# Substitutions in a nanobody against a Weissella phage protein

The nanobody covers a patch of a Weissella phage protein made of several strands, their connecting loops and a short helix. This surface mixes exposed aromatic and aliphatic side chains with acidic residues and lysines.

Target sequence: MKAIKKPIPVDVWQAVAEKQFNGKTFIVIDGADPDEVKKLVAEGYKSIGNQKDLHFEVETLEGTMRGEIDDYLVRGVQGELYVIKKYIFEQTYDVIG

Starting nanobody: QVQLVESGGGVVQPGRSLRLSCAASGSILDRSYSGWYRQAPGKQRELVASIGSSGSRTNYADSVKGRFTISRDNSKNTMYLQMNSLKPEDTAVYYCYALVYDDSDDEYDDVDVYWGQGTQVTVSS

Here is the predicted structure of the unmutated complex.
């Protein structure tokens, strides 16, 4: 049996490096609504590292997912958070809004 | 207690300019990802522009690109939105915001969110 996924829109955000005035660098959720950022952090998003091995992590029911600079954070159709590599996102998604 | 206060709104004719200011009561903008949202009556609020804590990263809604410029003066703890070539569809209440990161560790797993009370911009003939 073969299937194709229904094209259901999901919320996505690019995680980008942000250098702060104090010299620390964090991975921030680019362009997200501030209340959504606070919600994503409460749901398990965190930026890890500073100048060495800078990355982000998302806590999921199946464990912690690691994301790299410029990868995408996605809220799926069931509300689940996960990470998509930048190059995979660019090959498989259309940005519609 | 941090507060954000918008100013610079008003009533203007199409094609004119306004400059909005967002003054923070604490020295937080050099540690914040901040920007502007707007909300027209009966619509959801929408991002207008955002700026990173260093000022090197900016984002704009497609509807305002080329017309609006976000900037920041950390010495005055104030963020600005220069709005040129205003159109009637720019009519809204404009809110500034700041996301302040906890930087006590080499990670953040909490953020504080501050919103201003809003300033009305009305573009009409």
């Amino acid at each position: 049996m073969k299937a194709i996924k229904k094209p259901i829109p999901v919320d996505v955000w690019q995680a980008v490096a942000e250098k702060q005035f104090n010299g620390k660098t964090f991975i921030v959720i680019d362009g997200a609504d501030p209340d959504e950022v606070k919600k994503l952090v409460a749901e398990g998003y965190k930026s890890i590292g500073n100048q060495k091995d800078l990355h982000f992590e998302v806590e999921t029911l199946e464990g912690t997912m690691r994301g790299e600079i410029d990868d995408y954070l996605v809220r799926g159709v069931q509300g689940e958070l996960y990470v998509i590599k930048k190059y995979i996102f660019e090959q498989t998604y259309d940005v519609i809004g | 207690q941090v507060q954000l206060v918008e100013s610079g709104g008003g009533v203007v004719q199409p094609g004119r300019s306004l400059r909005l200011s967002c003054a923070a009561s604490g020295s937080i903008l050099d540690r914040s990802y901040s920007g502007w949202y707007r909300q027209a009556p009966g619509k959801q609020r929408e991002l207008v522009a955002s700026i990173g804590s260093s000022g090197s990263r900016t984002n704009y809604a497609d509807s305002v690109k080329g017309r609006f410029t976000i900037s920041r003066d950390n010495s005055k703890n104030t963020m600005y939105l220069q709005m040129n070539s205003l159109k009637p569809e720019d009519t809204a209440v404009y809110y500034c915001y700041a996301l302040v990161y906890d930087d006590s560790d080499d990670e953040y797993d909490d953020v504080d969110v501050y919103w201003g009370q809003g300033t009305q911009v009305t573009v009409s003939s």

Numbering runs sequentially along each chain and follows no antibody scheme. At the start, the binder's CDR1 and CDR2 lie near target Glu18, Phe21 and Asp30. CDR3 runs from target Phe26 and Ser47 to the helix beginning at Pro34, which framework residues also touch.

All structures and binding changes here come from a computer model assessing predicted interfaces, and none is measured. Each step is compared with the parent sequence, the best design up to that point.

## Step 1: S54R/Y101I

S54R/Y101I leaves predicted binding about the same. In CDR2, Ser54's backbone hydrogen bond to target Glu18 gives way to Arg54 packing on target Lys19, Gln20 and Phe21, with a like charge close to that lysine. In CDR3, Ile101 contacts target Phe26, whereas Tyr101 rests on Val28. Gains and losses may cancel, and the parent sequence stays.

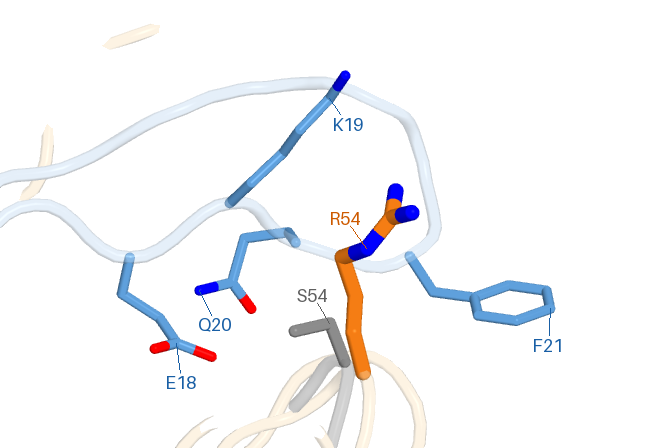
S54R near target Glu18, Lys19, Gln20 and Phe21, with the old side chain gray, the new one orange and target residues blue. These views use one predicted model apiece and draw its polar contacts as dashes; the text counts only contacts that most of the models share.

## Step 2: D106T

With D106T, the modelled interface is essentially as good as before. This CDR3 position trades packing on target Asn50 for a backbone hydrogen bond with Gly49, while binder Asp103 gains a salt bridge to target Lys24. The aspartate at 106 seems dispensable, but the substitution is not adopted.

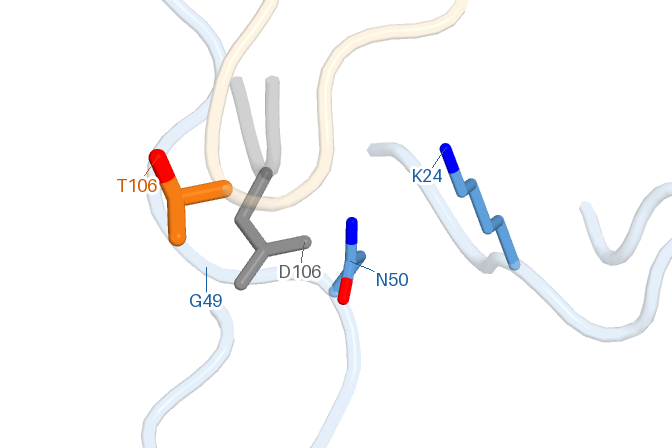
D106T with target Lys24, Gly49 and Asn50.

## Step 3: Y33H

Y33H is predicted to boost binding. Tyr33 in CDR1 hydrogen-bonds to target Asp30, whereas His33 bonds to target Glu18, and binder Ser53 gains a hydrogen bond to target Gln20. The shorter ring can still donate to a carboxylate and may let the neighboring loops settle better. Y33H enters the parent sequence.

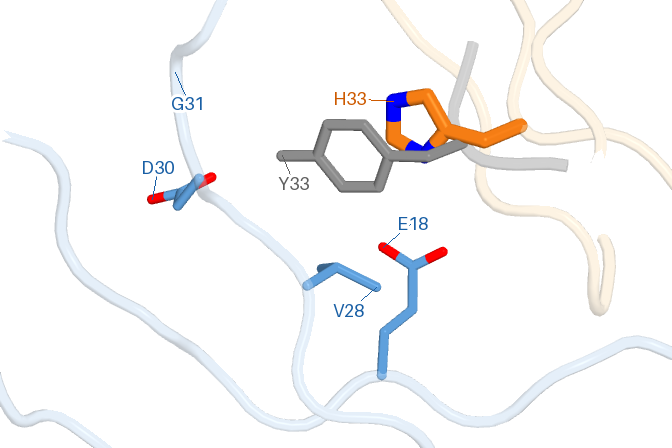
Y33H among target Glu18, Val28, Asp30 and Gly31.

## Step 4: S56D/D103E

The S56D/D103E variant outperforms the parent sequence in silico. Ser56 in CDR2 has no lasting contact, and Asp56 only grazes target Lys19. In CDR3, Glu103 gives up the aspartate's hydrogen bond to target Asn22, keeps its packing on Phe26, and both lies against Lys24 and forms a salt bridge with it. The longer acid plausibly reaches the lysine better, although neither substitution is tested alone. Both are carried forward.

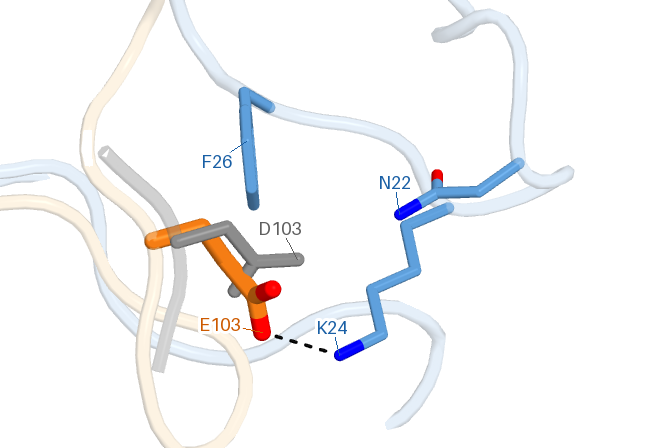
D103E beside target Asn22, Lys24 and Phe26.

## Step 5: E107V

E107V is expected to be a weaker binder. Glu107 in CDR3 forms a salt bridge with target Lys46 and packs on Ile48. Valine touches both but cannot pair with the charge, and binder Tyr101 loses its packing on target Gln20 and Phe26. A polar side chain may suit this site better, and Glu107 stays.

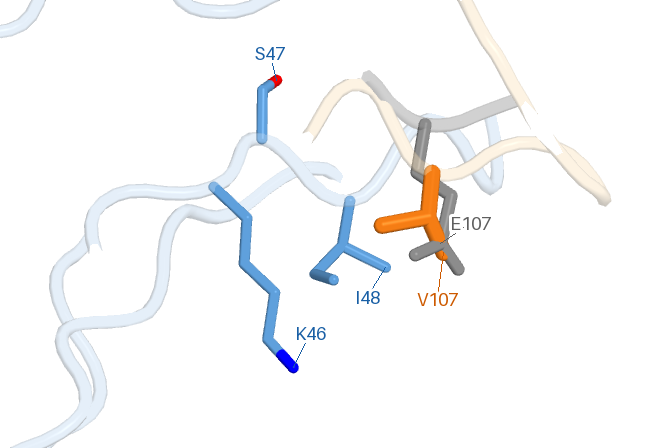
E107V next to target Lys46, Ser47 and Ile48.

## Step 6: R31F/S53Y/E107Y

With R31F/S53Y/E107Y, the modelled interface deteriorates sharply. In the parent sequence, Arg31 of CDR1 packs on target Phe21, Ser53 of CDR2 hydrogen-bonds to target Gln20 and the Phe21 backbone, and Glu107 pairs with target Lys46. The model cannot place the variant reliably, so its contacts are unknown. Three new aromatic rings may crowd the interface, but none can be blamed individually. All are discarded.

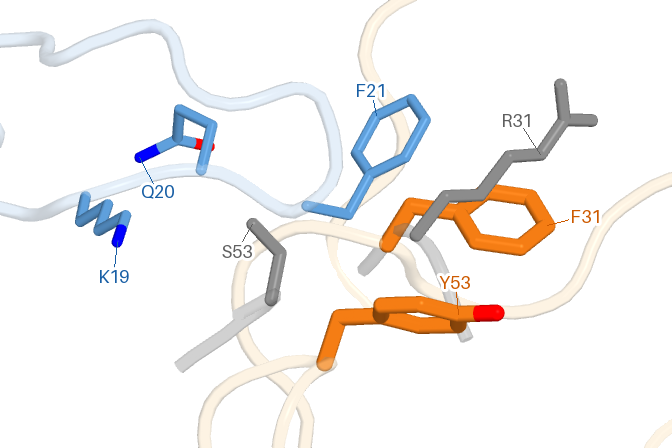
S53Y and R31F near target Lys19, Gln20 and Phe21, with the variant laid onto the earlier design's pose.

## Step 7: S53L/D109K/V113G

S53L/D109K/V113G is a poorer predicted binder. Leu53 replaces the serine's hydrogen bonds with a backbone bond to target Glu18 and packing on Glu18, Gln20, Phe26 and Val28. In CDR3, Asp109 only brushes target Val41, while Lys109 meets Phe26 and the Ser47 backbone. Gly113 loses most of the valine's hold on target Pro34 and Lys38. The binder also shifts position, obscuring the cause, and the parent sequence stands.

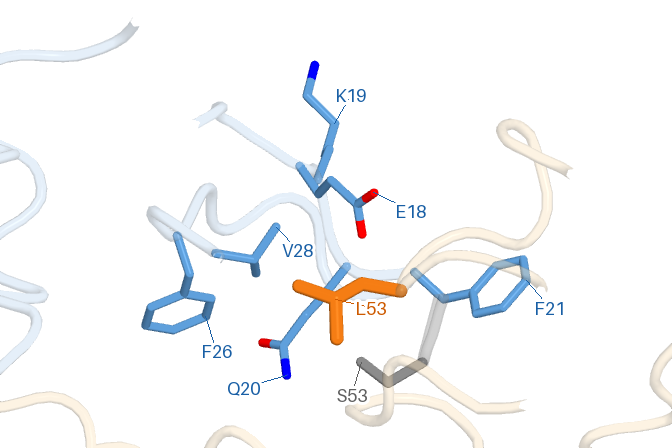
S53L with target Glu18, Lys19, Gln20, Phe21, Phe26 and Val28.

## Step 8: S53V

On its own, S53V is predicted to diminish binding greatly. Valine packs on target Glu18 and Gln20 and bonds to Glu18 through its backbone, but the serine's hydrogen bonds to Gln20 and the Phe21 backbone vanish. The site appears to need a small hydroxyl side chain more than added hydrophobic contact. Ser53 is retained.

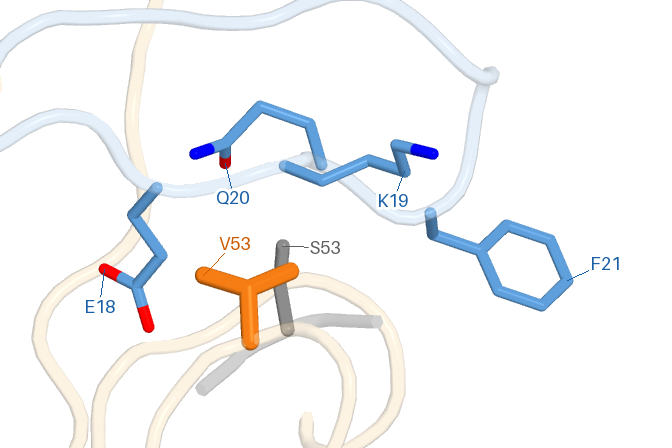
S53V beside target Glu18, Lys19, Gln20 and Phe21.

## Step 9: Y108N

Y108N underperforms in silico. Tyr108 in CDR3 packs on target Phe26, Tyr45 and Ser47 and hydrogen-bonds to the Ile27 backbone. Asparagine preserves the Phe26 contact and a backbone pairing with Ser47 but loses the rest. It is probably too short to span these strands, so the tyrosine remains.

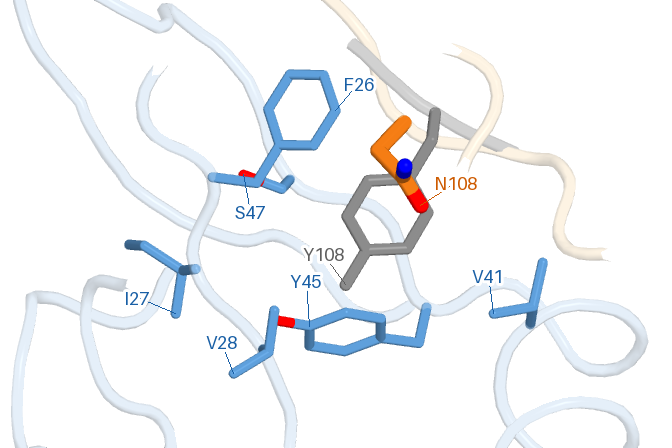
Y108N among target Phe26, Ile27, Val28, Val41, Tyr45 and Ser47.

## Step 10: E107F

E107F is expected to be a much weaker binder. Phenylalanine keeps the packing on target Ile48 but loses the Lys46 salt bridge. Farther away, binder Ser53 loses its hydrogen bonds to target Gln20 and Phe21, suggesting that the bulky ring disturbs how the whole nanobody sits. The substitution is dropped.

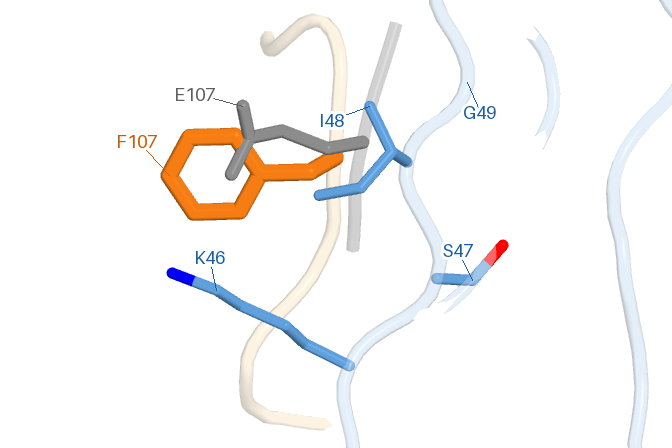
E107F with target Lys46, Ser47, Ile48 and Gly49.

## Step 11: D30K/D106G/E107Q

The modelled interface improves with D30K/D106G/E107Q. In CDR1, Lys30 packs on target Phe21, which the binder's aspartate hardly reaches, and framework Asn74 joins it there. Gly106 makes only light contacts, giving up a salt bridge to target Lys24, a backbone bond with Gly49 and packing on Asn50. Gln107 stays on target Ile48 without the Lys46 salt bridge.

Neither salt bridge is therefore indispensable in this combination. The three contributions cannot be separated here, and all enter the parent sequence.

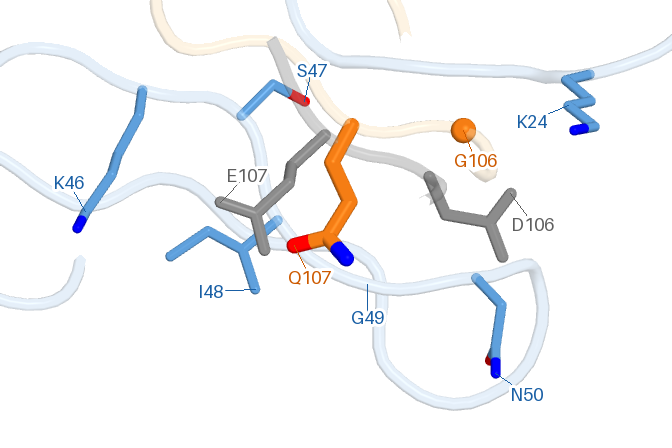
D106G and E107Q near target Lys24, Lys46, Ser47, Ile48, Gly49 and Asn50.

## Step 12: S53V

In the updated parent sequence, S53V gives a far poorer predicted binder. Valine packs on target Glu18, Gln20 and Phe21 but again forfeits the serine's hydrogen bonds. Binder His33 also loses its bond to target Glu18, and binder Ser54 its bond to the Lys19 backbone. Ser53 seems to support a wider polar network, and it stays.

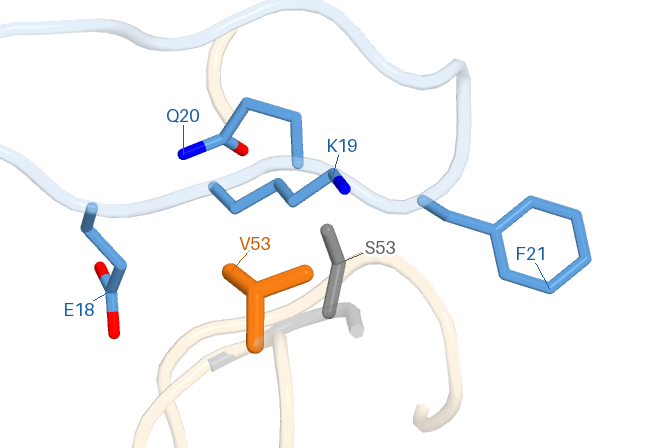
S53V against target Glu18, Lys19, Gln20 and Phe21.

## Step 13: K30D/S53V/D102N

K30D/S53V/D102N is predicted to diminish binding. Binder Asp30 packs on target Phe21 as the lysine does, and position 102 in CDR3 makes no persistent contact as either residue. Val53 exchanges the serine's hydrogen bonds for packing on target Glu18 and Gln20 and a backbone bond to Glu18. The earlier steps make valine a likely contributor, and the variant is set aside.

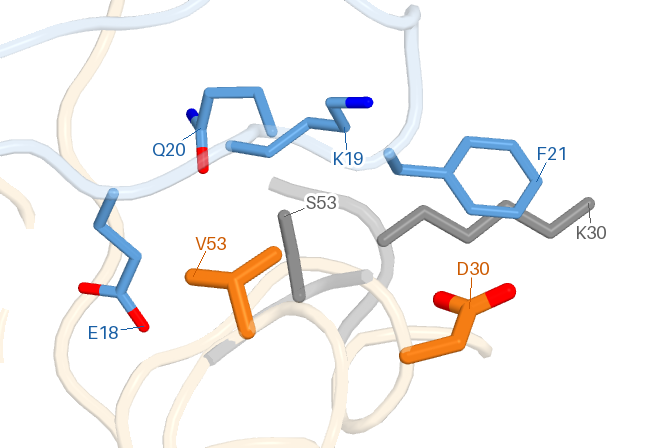
S53V and K30D with target Glu18, Lys19, Gln20 and Phe21.

## Step 14: K30D/S53V/Q107V

The K30D/S53V/Q107V variant underperforms the parent sequence in silico. Binder Asp30 still meets target Phe21, while Val53 packs on Gln20 and Phe26 without the serine's hydrogen bonds. Val107 adds contact with target Lys46 to the glutamine's contact with Ile48. That extra packing apparently does not make up for the losses, and nothing is kept.

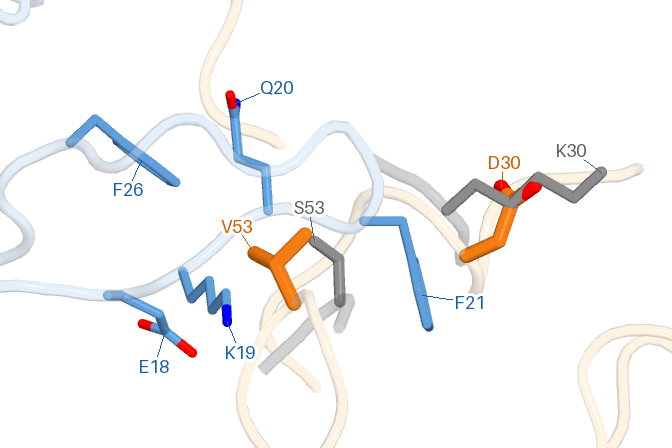
S53V and K30D near target Glu18, Lys19, Gln20, Phe21 and Phe26.

## Step 15: K30D/S53V

With K30D/S53V, the modelled interface deteriorates severely. Binder Asp30 scarcely contacts target Phe21, Val53 packs on Gln20 and Phe21 in place of hydrogen-bonding, and binder His33 and Ser54 lose their bonds to target Glu18 and Lys19. The contacts do not clearly explain why this pair fares worse than the two triples containing it. The parent sequence is unchanged.

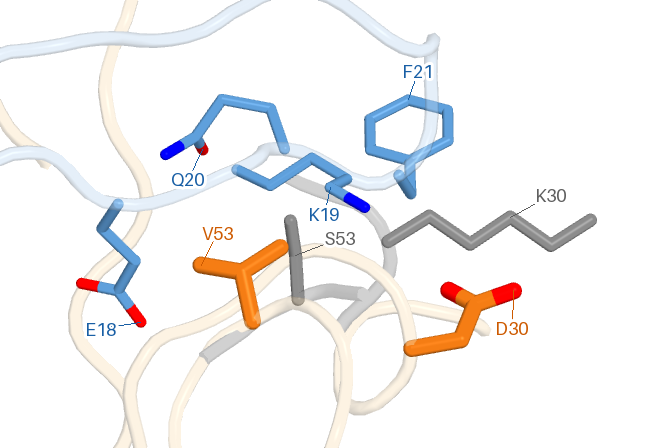
S53V and K30D beside target Glu18, Lys19, Gln20 and Phe21.

## Step 16: K30D

K30D alone is expected to be a weaker binder, indicating that Lys30 contributes in this background. Both residues pack on target Phe21, but with aspartate, binder His33, Ser54 and Asn59 lose contacts with target Glu18, Lys19 and Asp30, respectively. Lysine's long, positively charged side chain may suit the aromatic ring better and help position nearby loops. It is retained.

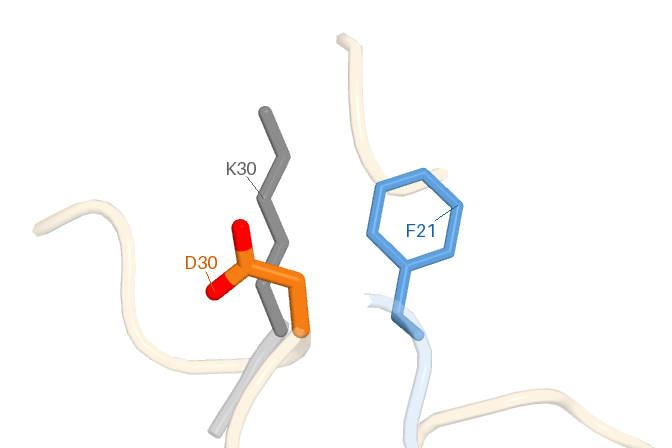
K30D next to target Phe21.

## Step 17: Y97M

Y97M yields a poorer predicted binder. Both side chains at this CDR3 position pack on target Pro34, but with methionine, framework Trp115 loses its hydrogen bond and packing with target Asp35. The rigid ring may fit the proline better and brace the tryptophan, so Tyr97 stays.

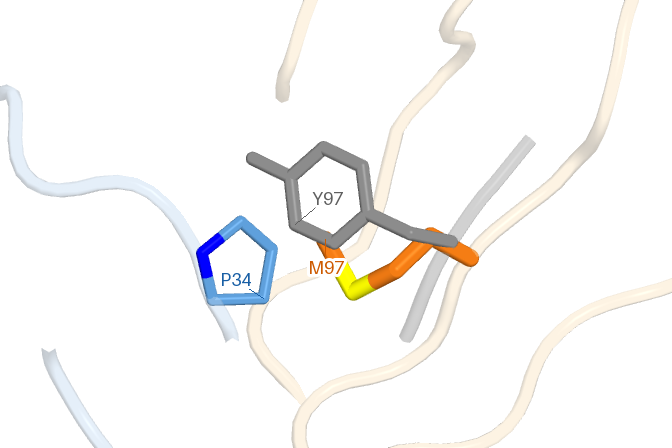
Y97M against target Pro34.

## The resulting design

The best design comes from step 11 and carries D30K/Y33H/S56D/D103E/D106G/E107Q. It is expected to be a much stronger binder than the starting nanobody, and its interface is modelled with confidence.

Final sequence: QVQLVESGGGVVQPGRSLRLSCAASGSILKRSHSGWYRQAPGKQRELVASIGSSGDRTNYADSVKGRFTISRDNSKNTMYLQMNSLKPEDTAVYYCYALVYDESDGQYDDVDVYWGQGTQVTVSS

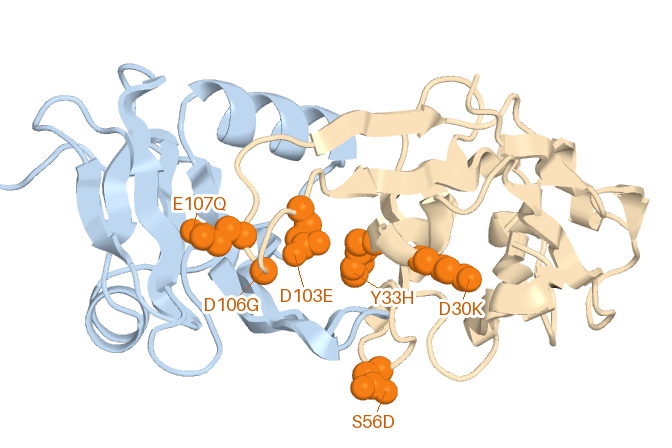
The whole final complex, with the target pale blue, the binder pale orange and side chains that differ from the start as orange spheres.

## What this target wants from a binder

Along target Glu18 to Phe21, the predictions favor precise hydrogen bonding: histidine at binder position 33 for Glu18, and serine at 53 for Gln20 and the Phe21 backbone. They also prefer lysine to aspartate at binder position 30, against the Phe21 ring.

Elsewhere they favor aromatic packing, with binder Tyr108 across target Phe26, Tyr45 and Ser47, and binder Tyr97 on target Pro34. Framework Arg45 and Trp115 hold target Asp35 in the final model, though neither is varied. Binder Glu103 on target Phe26 belongs to the best design, but its individual benefit is unresolved.

The predictions favor a polar glutamine or glutamate at binder position 107, while 106 tolerates losing its charge. They argue against larger hydrophobic residues at 53, valine or aromatics at 107, and giving up the rings at 97 and 108.